# Side-chain replacements in a minibinder against an Atopobiaceae regulator

The target is a helix-turn-helix transcriptional regulator from Atopobiaceae.

Target sequence: MDIGRAIREIATSKNITQADISRTTGLPDAHINQLWKSKIYDPRASILFKVSSALQVTPSDIFNLALEYEHPKDKAD

Starting binder sequence: SSEQEFYNALFPALEKILQERPEEIDDAKEELMAATSSDEVRRVLEKYGVGDMAEEVVEAFEAWRAEQ

Structure prediction before any mutation:
């Protein structure tokens, strides 16, 4: 499941940069870049909650978007 | 999907753990994601103080597993 792609696409749609996320979350720029490159397949919960807050979404929103890449519009009720 | 419903039940429970035990949140998620049975999911939720949410999470877990 591509969590990094979901994060990138939400951030891009809201014009939120990697630097914005790093500033808001306090996470190092290198860590944010690894998320962007989809190098972290199972991000820690503390990271996930901080990033989702910076994007103004819930962690569920991120996971559900990543699932849509695997099953487009399969369960969109 | 049943997987989406599982995440929709799981993350509110994790958020409650985060509010009450923030230093334990990473361990809680790791244990929940490693769980392979409903009993294990329930025990982990109880371990981290959110046993009152266990029935909802377990129900969604079982529905997801039944579809696999």
């Amino acid at each position: 499941m591509d969590i990094g792609r979901a994060i990138r696409e939400i951030a891009t749609s809201k014009n939120i940069t990697q630097a914005d996320i790093s500033r808001t979350t306090g996470l190092p720029d290198a860590h944010i870049n690894q998320l962007w490159k989809s190098k972290i397949y199972d991000p820690r919960a503390s990271i996930l909650f901080k990033v989702s807050s910076a994007l103004q979404v819930t962690p569920s929103d991120i996971f559900n978007l990543a699932l849509e890449y695997e099953h487009p519009k399969d369960k969109a009720d | 999907s049943s997987e989406q419903e599982f995440y929709n039940a799981l993350f509110p429970a994790l958020e409650k753990i985060l509010q009450e035990r923030p230093e334990e949140i990473d361990d809680a998620k790791e244990e929940l994601m490693a769980a392979t049975s409903s009993d294990e999911v329930r025990r982990v939720l109880e371990k981290y103080g959110v046993g009152d949410m266990a029935e909802e999470v377990v129900e969604a877990f079982e529905a997801w597993r039944a579809e696999q």

All structures and binding outcomes here are computed predictions, and none has been measured at the bench.

## 1. N8L

N8, on the binder's first helix, hydrogen-bonds to target N64, and this variant puts leucine there. Predicted affinity is essentially unchanged, so the starting design remains the parent, the design on which the next variant is built.

L8 lies against target S60 and F63. The binder shifts, and its E3, Q4 and Y7 lose contact with target L67, N64 and M1, respectively. The new nonpolar packing may roughly pay for what is given up.

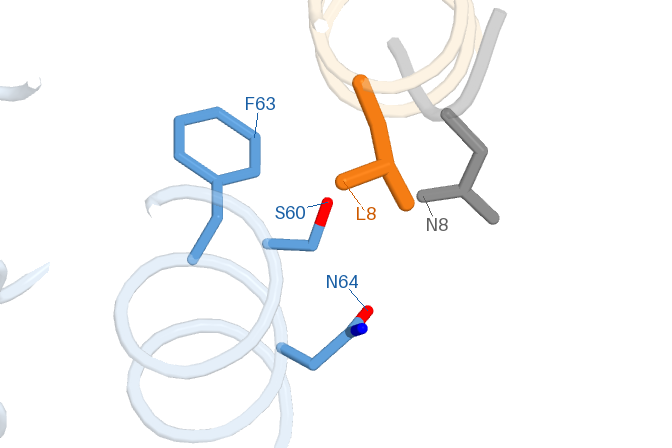
N8L near target S60, F63 and N64, with the old binder laid onto the new pose (old side chain gray, new one orange, target residues blue). Here and below, any dashes link polar atoms that lie close in one sampled model; some don't hold up in repeat predictions, and the text doesn't count them.

## 2. L18P

Further along the first helix, proline replaces binder L18, which rests on the ring of target F49. The modelled interaction gets weaker.

P18 makes no lasting contact with the target. The pose moves, bringing binder I25 onto target A45 but breaking the same E3, Q4 and Y7 contacts as before. Proline lacks both leucine's reach and a backbone NH, so it probably disturbs the helix as well as uncovering part of F49.

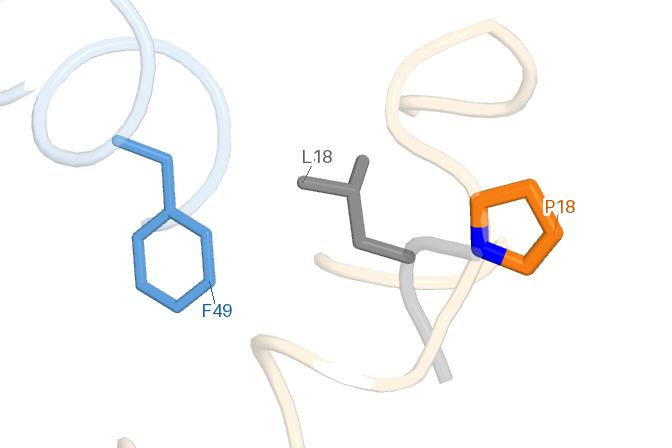
L18P beside target F49.

## 3. N8K

Lysine takes the place of binder N8, the hydrogen-bond partner of target N64. This variant is inferior to the parent by the score.

K8 only grazes target S60 and N64. Like leucine it gives up the hydrogen bond, but its long, flexible, charged side chain seems to offer little packing in return.

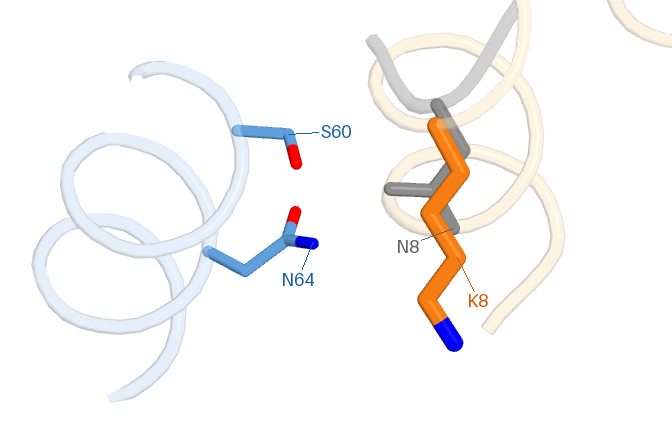
N8K with target S60 and N64.

## 4. L14I

Binder L14, another first-helix residue against target F49, becomes its isomer isoleucine. Predicted affinity falls sharply.

The binder can no longer be placed on the target with confidence, so there are no new contacts to interpret. The exact shape of this side chain may matter in this parent, but the contacts do not explain why so modest a change costs so much.

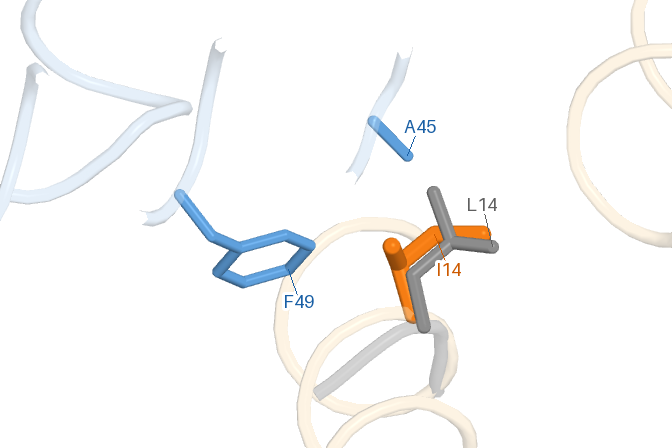
L14I near target A45 and F49, with the variant laid onto the parent's pose.

## 5. N8D+K29F

This variant changes two helices of the binder. N8 hydrogen-bonds to target N64, while K29, on the second helix, forms a salt bridge with target D42, donates a hydrogen bond to the P43 backbone and touches A45. The modelled interaction gets stronger, and the variant becomes the parent.

D8 hydrogen-bonds to both S60 and N64 of the target. F29 trades lysine's polar links for packing against target A45, L48 and F63, while binder F11 loses its contact with L48. A short hydrogen-bond acceptor plausibly suits the polar pair, and an aromatic ring the hydrophobic patch, but the two contributions cannot be separated.

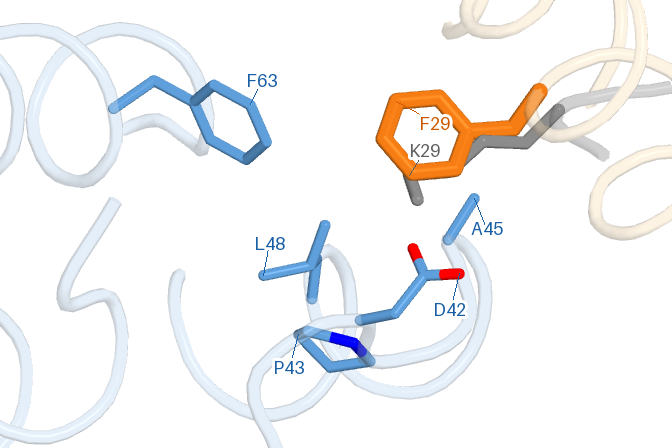
K29F among target D42, P43, A45, L48 and F63.

## 6. I25V

On the second helix, binder I25 contacts target S46 and F49, and valine shortens it by one carbon. Predicted affinity rises, and V25 is carried forward alongside D8 and F29.

V25 keeps the contact with S46 but no longer reaches F49, and binder F11 regains target L48. The smaller side chain may let the neighbouring hydrophobic residues settle more comfortably, even though it touches less of the target itself.

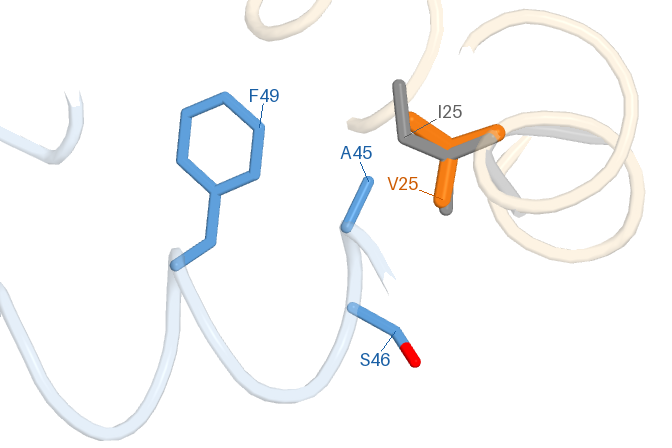
I25V with target A45, S46 and F49.

## 7. Q4S+D26F

Serine replaces binder Q4, which lies against target N64 and L67, and phenylalanine replaces binder D26. That second-helix aspartate leans on target R44 and hydrogen-bonds to the backbone of A45 and S46 and to the S46 side chain. The pair is predicted to be very harmful.

No reliable pose emerges. D26 appears to cap the start of a target helix, where exposed backbone NH groups need an acceptor that phenylalanine cannot supply. This makes D26F the likelier cause, though the variant alone cannot establish it.

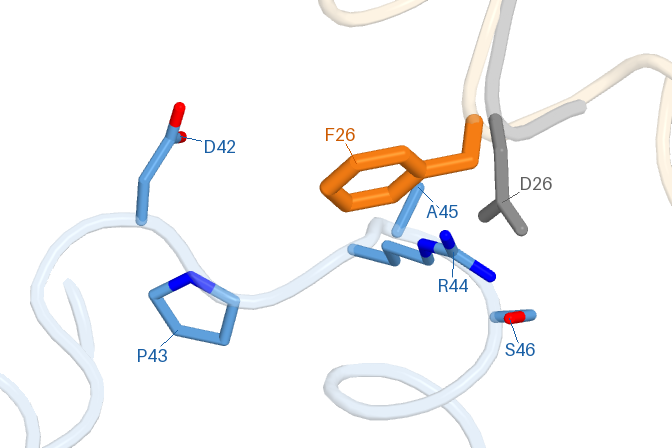
D26F near target D42, P43, R44, A45 and S46, with the variant laid onto the parent's pose.

## 8. L14W+V25W

Binder L14 touches target F49, binder V25 touches target S46, and both become tryptophan. By the score, the result is far inferior to the parent.

The prediction does not settle on a trustworthy complex. Two bulky indoles aimed at the same short stretch of target probably crowd the interface or the binder's own core, although either could be responsible alone.

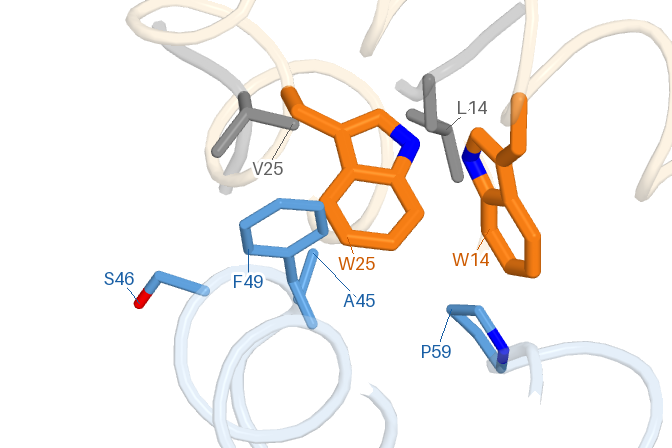
L14W+V25W with target A45, S46, F49 and P59.

## 9. Y7V

The ring of binder Y7, on the first helix, sits against target M1 and F63. With valine in its place, the modelled interaction gets much weaker.

V7 touches target S60, F63 and N64 but not M1. Binder M33 now packs against F63, and D8 loses its hydrogen bond to S60. The new contacts apparently cannot make up for a broad aromatic surface and the neighbouring polar link.

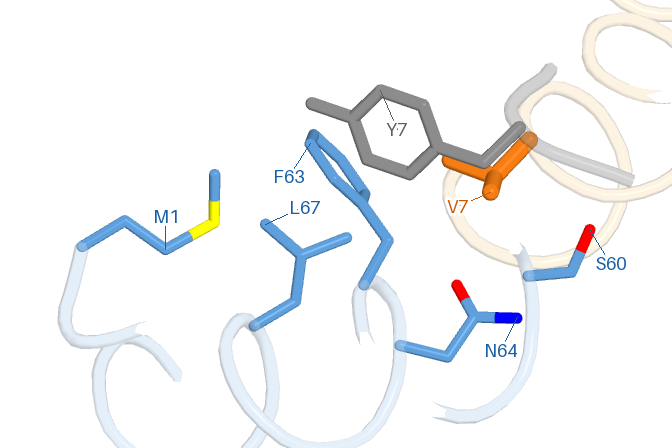
Y7V among target M1, S60, F63, N64 and L67.

## 10. D26M

Binder D26, which touches target R44 and hydrogen-bonds to A45 and S46, is changed on its own to methionine. There is a steep fall in predicted affinity.

The binder's placement becomes uncertain. Methionine is flexible enough that bulk alone is an unlikely explanation, and the simpler inference is that the start of this target helix needs the carboxylate's hydrogen bonds.

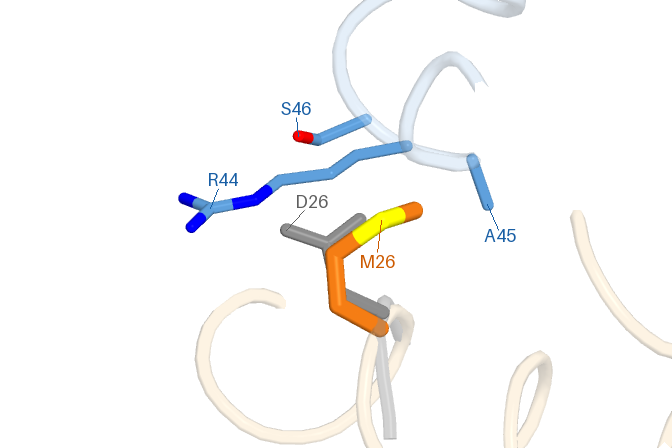
D26M beside target R44, A45 and S46, with the variant laid onto the parent's pose.

## 11. S1G+D8F

Glycine replaces the binder's N-terminal S1, which only brushes target L67, and phenylalanine replaces D8, which hydrogen-bonds to target S60 and N64. Together they are predicted to be harmful.

G1 has no persistent target contact, and F8 rests on S60 with neither hydrogen bond. Putting a nonpolar ring against this polar pair is the more plausible cost, but an effect of the glycine is not excluded.

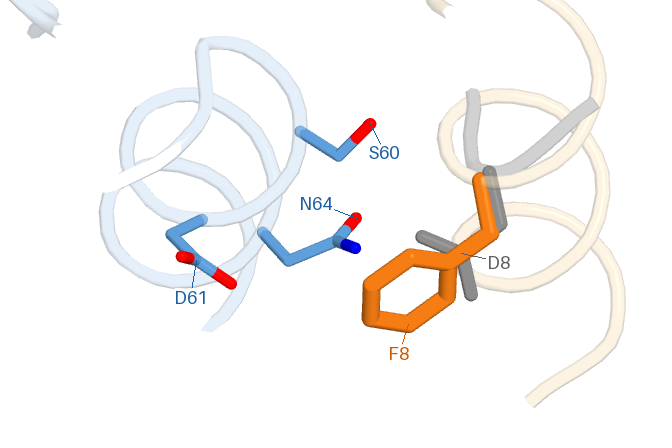
D8F with target S60, D61 and N64.

## 12. E3R

Near the start of the first helix, binder E3 lies against target L67, and arginine reverses its charge. The replacement is predicted to be harmless but brings no clear gain, so the parent stays.

R3 keeps the L67 contact and adds a salt bridge to target E70. Ion pairs at the edge of an interface often yield little, because water already solvates both partners well, and that may be the case here.

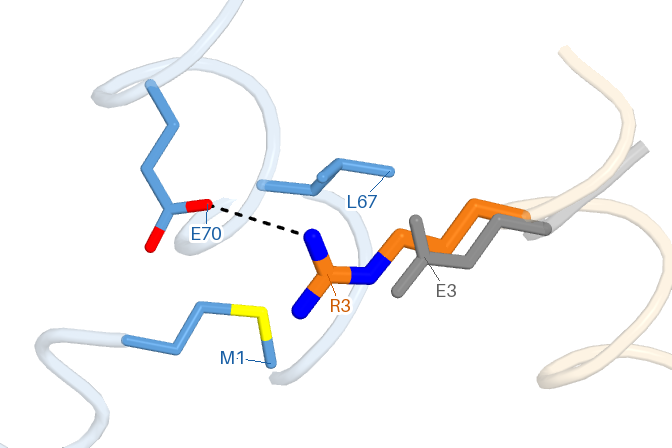
E3R near target M1, L67 and E70.

## 13. E3Y

The same binder glutamate, next to target L67, now becomes tyrosine. Predicted affinity falls.

Y3 packs against both L67 and H71 of the target, so the contacts give no obvious reason for the loss. Since glutamate and arginine perform alike, the position may prefer a flexible, well-solvated side chain to a rigid ring.

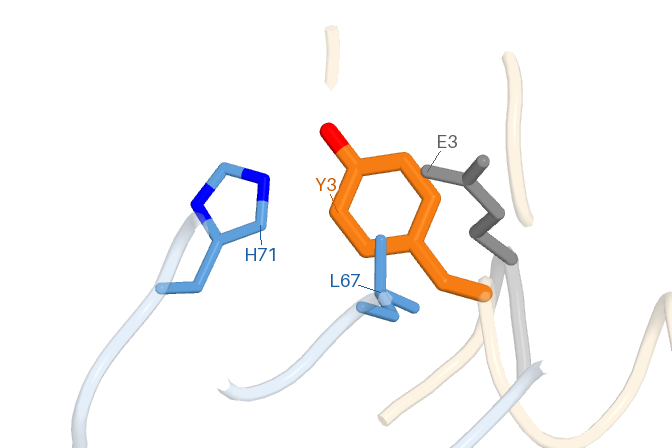
E3Y with target L67 and H71.

## 14. E5A

Alanine replaces binder E5, a first-helix residue with no stable contact to the target. The variant is level with the parent by the score and is not kept.

A5 does not engage the target either. Alanine is comfortable in a helix, so presumably neither the fold nor the interface is disturbed.

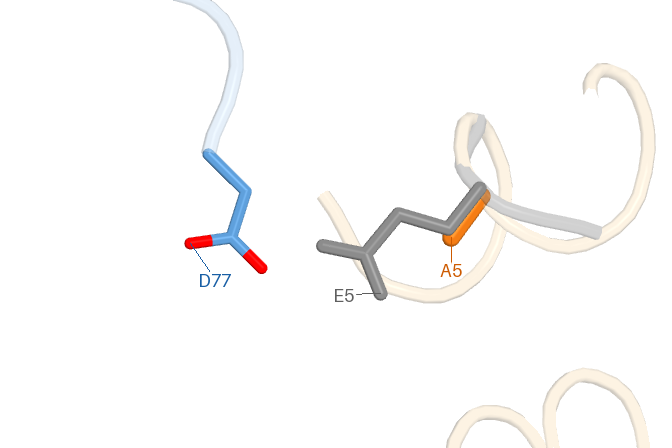
E5A shown with target D77.

## 15. D26R

Arginine replaces binder D26, which sits against target R44 and accepts hydrogen bonds from A45 and S46. The modelled interaction becomes far weaker.

The binder adopts a different pose, with R26 against target L67, E68 and H71 and hydrogen-bonded to the H71 backbone. The arginine side chain cannot accept hydrogen bonds from backbone NH groups and would bring positive charge close to R44, which probably makes the original arrangement unfavorable.

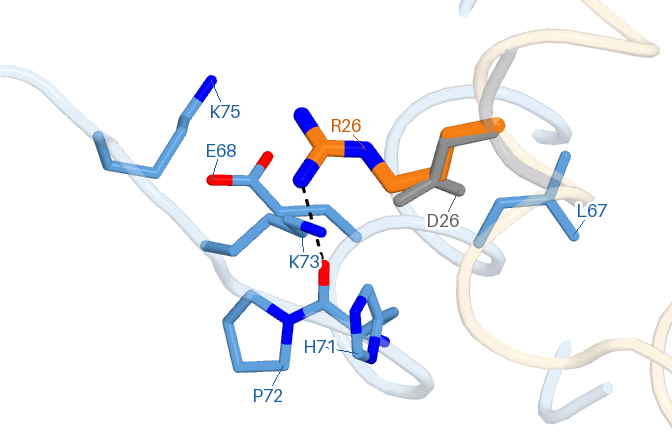
D26R near target L67, E68, H71, P72, K73 and K75, with the old binder laid onto the new pose.

## 16. M33F

Binder M33, on the second helix, makes only glancing contact with target F63 and is changed to phenylalanine. The score ranks this variant as inferior to the parent.

F33 does pack against F63, but binder F11 loses target L48. An extra ring may unsettle a hydrophobic cluster that is already well filled.

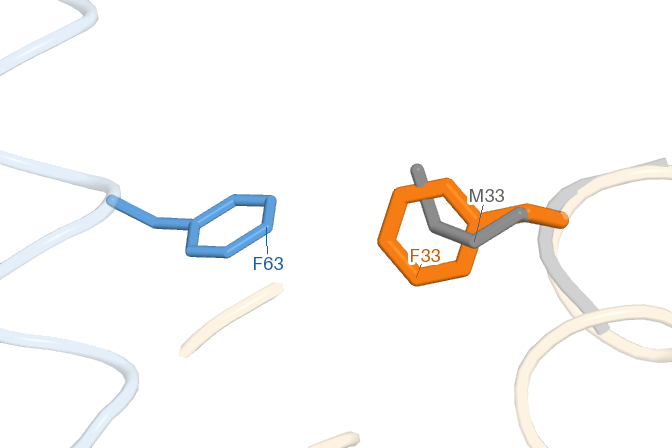
M33F beside target F63.

## 17. L14F

Phenylalanine replaces binder L14 where it meets target F49. This replacement is predicted to be harmful.

F14 still touches F49, and binder D26 gains packing against target S46. However, binder F11 loses target L48 and binder F29 loses target F63. The larger side chain seems to hold its own contact at the expense of others in the hydrophobic centre.

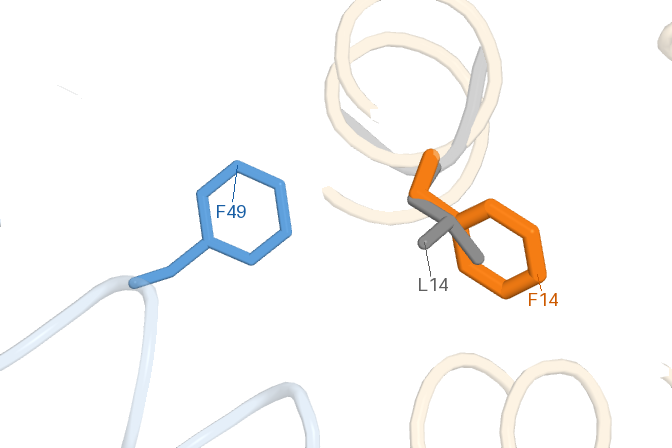
L14F against target F49.

## 18. Q4S

Binder Q4, lying against target N64 and L67, becomes serine, this time with D26 intact. Predicted affinity rises, and the variant is the new parent.

S4 gives up that packing and hydrogen-bonds to N64, which is also a partner of binder D8. A short side chain making a defined bond probably costs less to order than a mobile glutamine. The result also points to D26F as the source of the loss in variant 7.

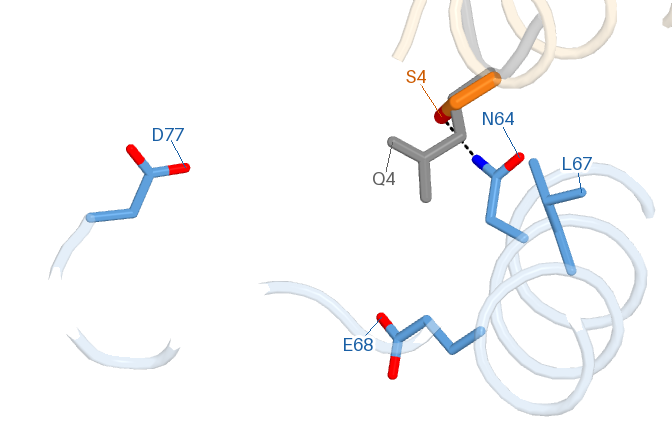
Q4S with target N64, L67, E68 and D77.

## 19. L14V+E15W

Binder L14 and E15 both contact target F49, and they become valine and tryptophan, respectively. The modelled interaction is about as strong as before, and the parent is retained.

V14 and W15 both pack against F49, while binder V25 loses target S46. The larger residue at 15 may compensate for the smaller one at 14, though neither is tested alone. Valine's acceptability here also cautions against blaming the L14I result simply on β-branching.

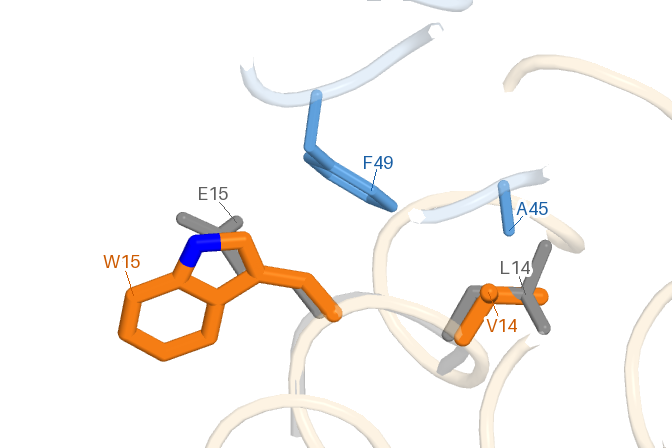
L14V+E15W near target A45 and F49.

## The resulting design and what the target wants

The best design is variant 18, which carries Q4S+N8D+I25V+K29F. It is far superior to the starting design by the score, and its interface is predicted with confidence.

Final binder sequence: SSESEFYDALFPALEKILQERPEEVDDAFEELMAATSSDEVRRVLEKYGVGDMAEEVVEAFEAWRAEQ

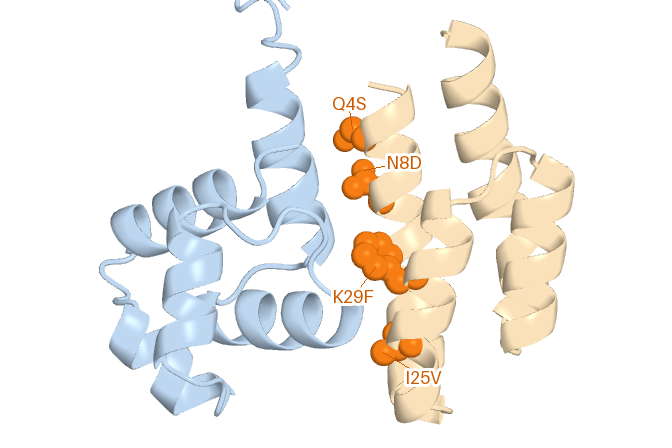
The whole final complex, with the target pale blue, the binder pale orange and the side chains of Q4S+N8D+I25V+K29F as orange spheres.

The predictions favor a closely fitted hydrophobic centre. Binder F11, never itself replaced, spans target L48, F49, P59, S60 and F63. An aromatic residue at binder position 7 covers target M1 and F63, and F29, which arrives together with D8, covers target A45, L48 and F63. Around target F49 and S46, moderate size does well: leucine at binder positions 14 and 18, and valine at 25.

On either side of that centre, the predictions favor short polar side chains. Binder D26 caps the target helix at A45 and S46, and every variant that removes it fares far worse. Binder S4 and D8 supply hydrogen bonds to target N64, with D8 also reaching S60. Binder position 3 tolerates either charge, and position 5 accepts alanine.

The binder changes to avoid, by these predictions, are losing the carboxylate at 26, shrinking Y7 to valine, proline at 18, isoleucine at 14 and lysine at 8. Added aromatic rings are disfavored at 3, 14 and 33, and possibly at 8 and 25, where they appear only in double replacements. A new contact seems worth having only when it leaves the central packing and the polar anchors in place.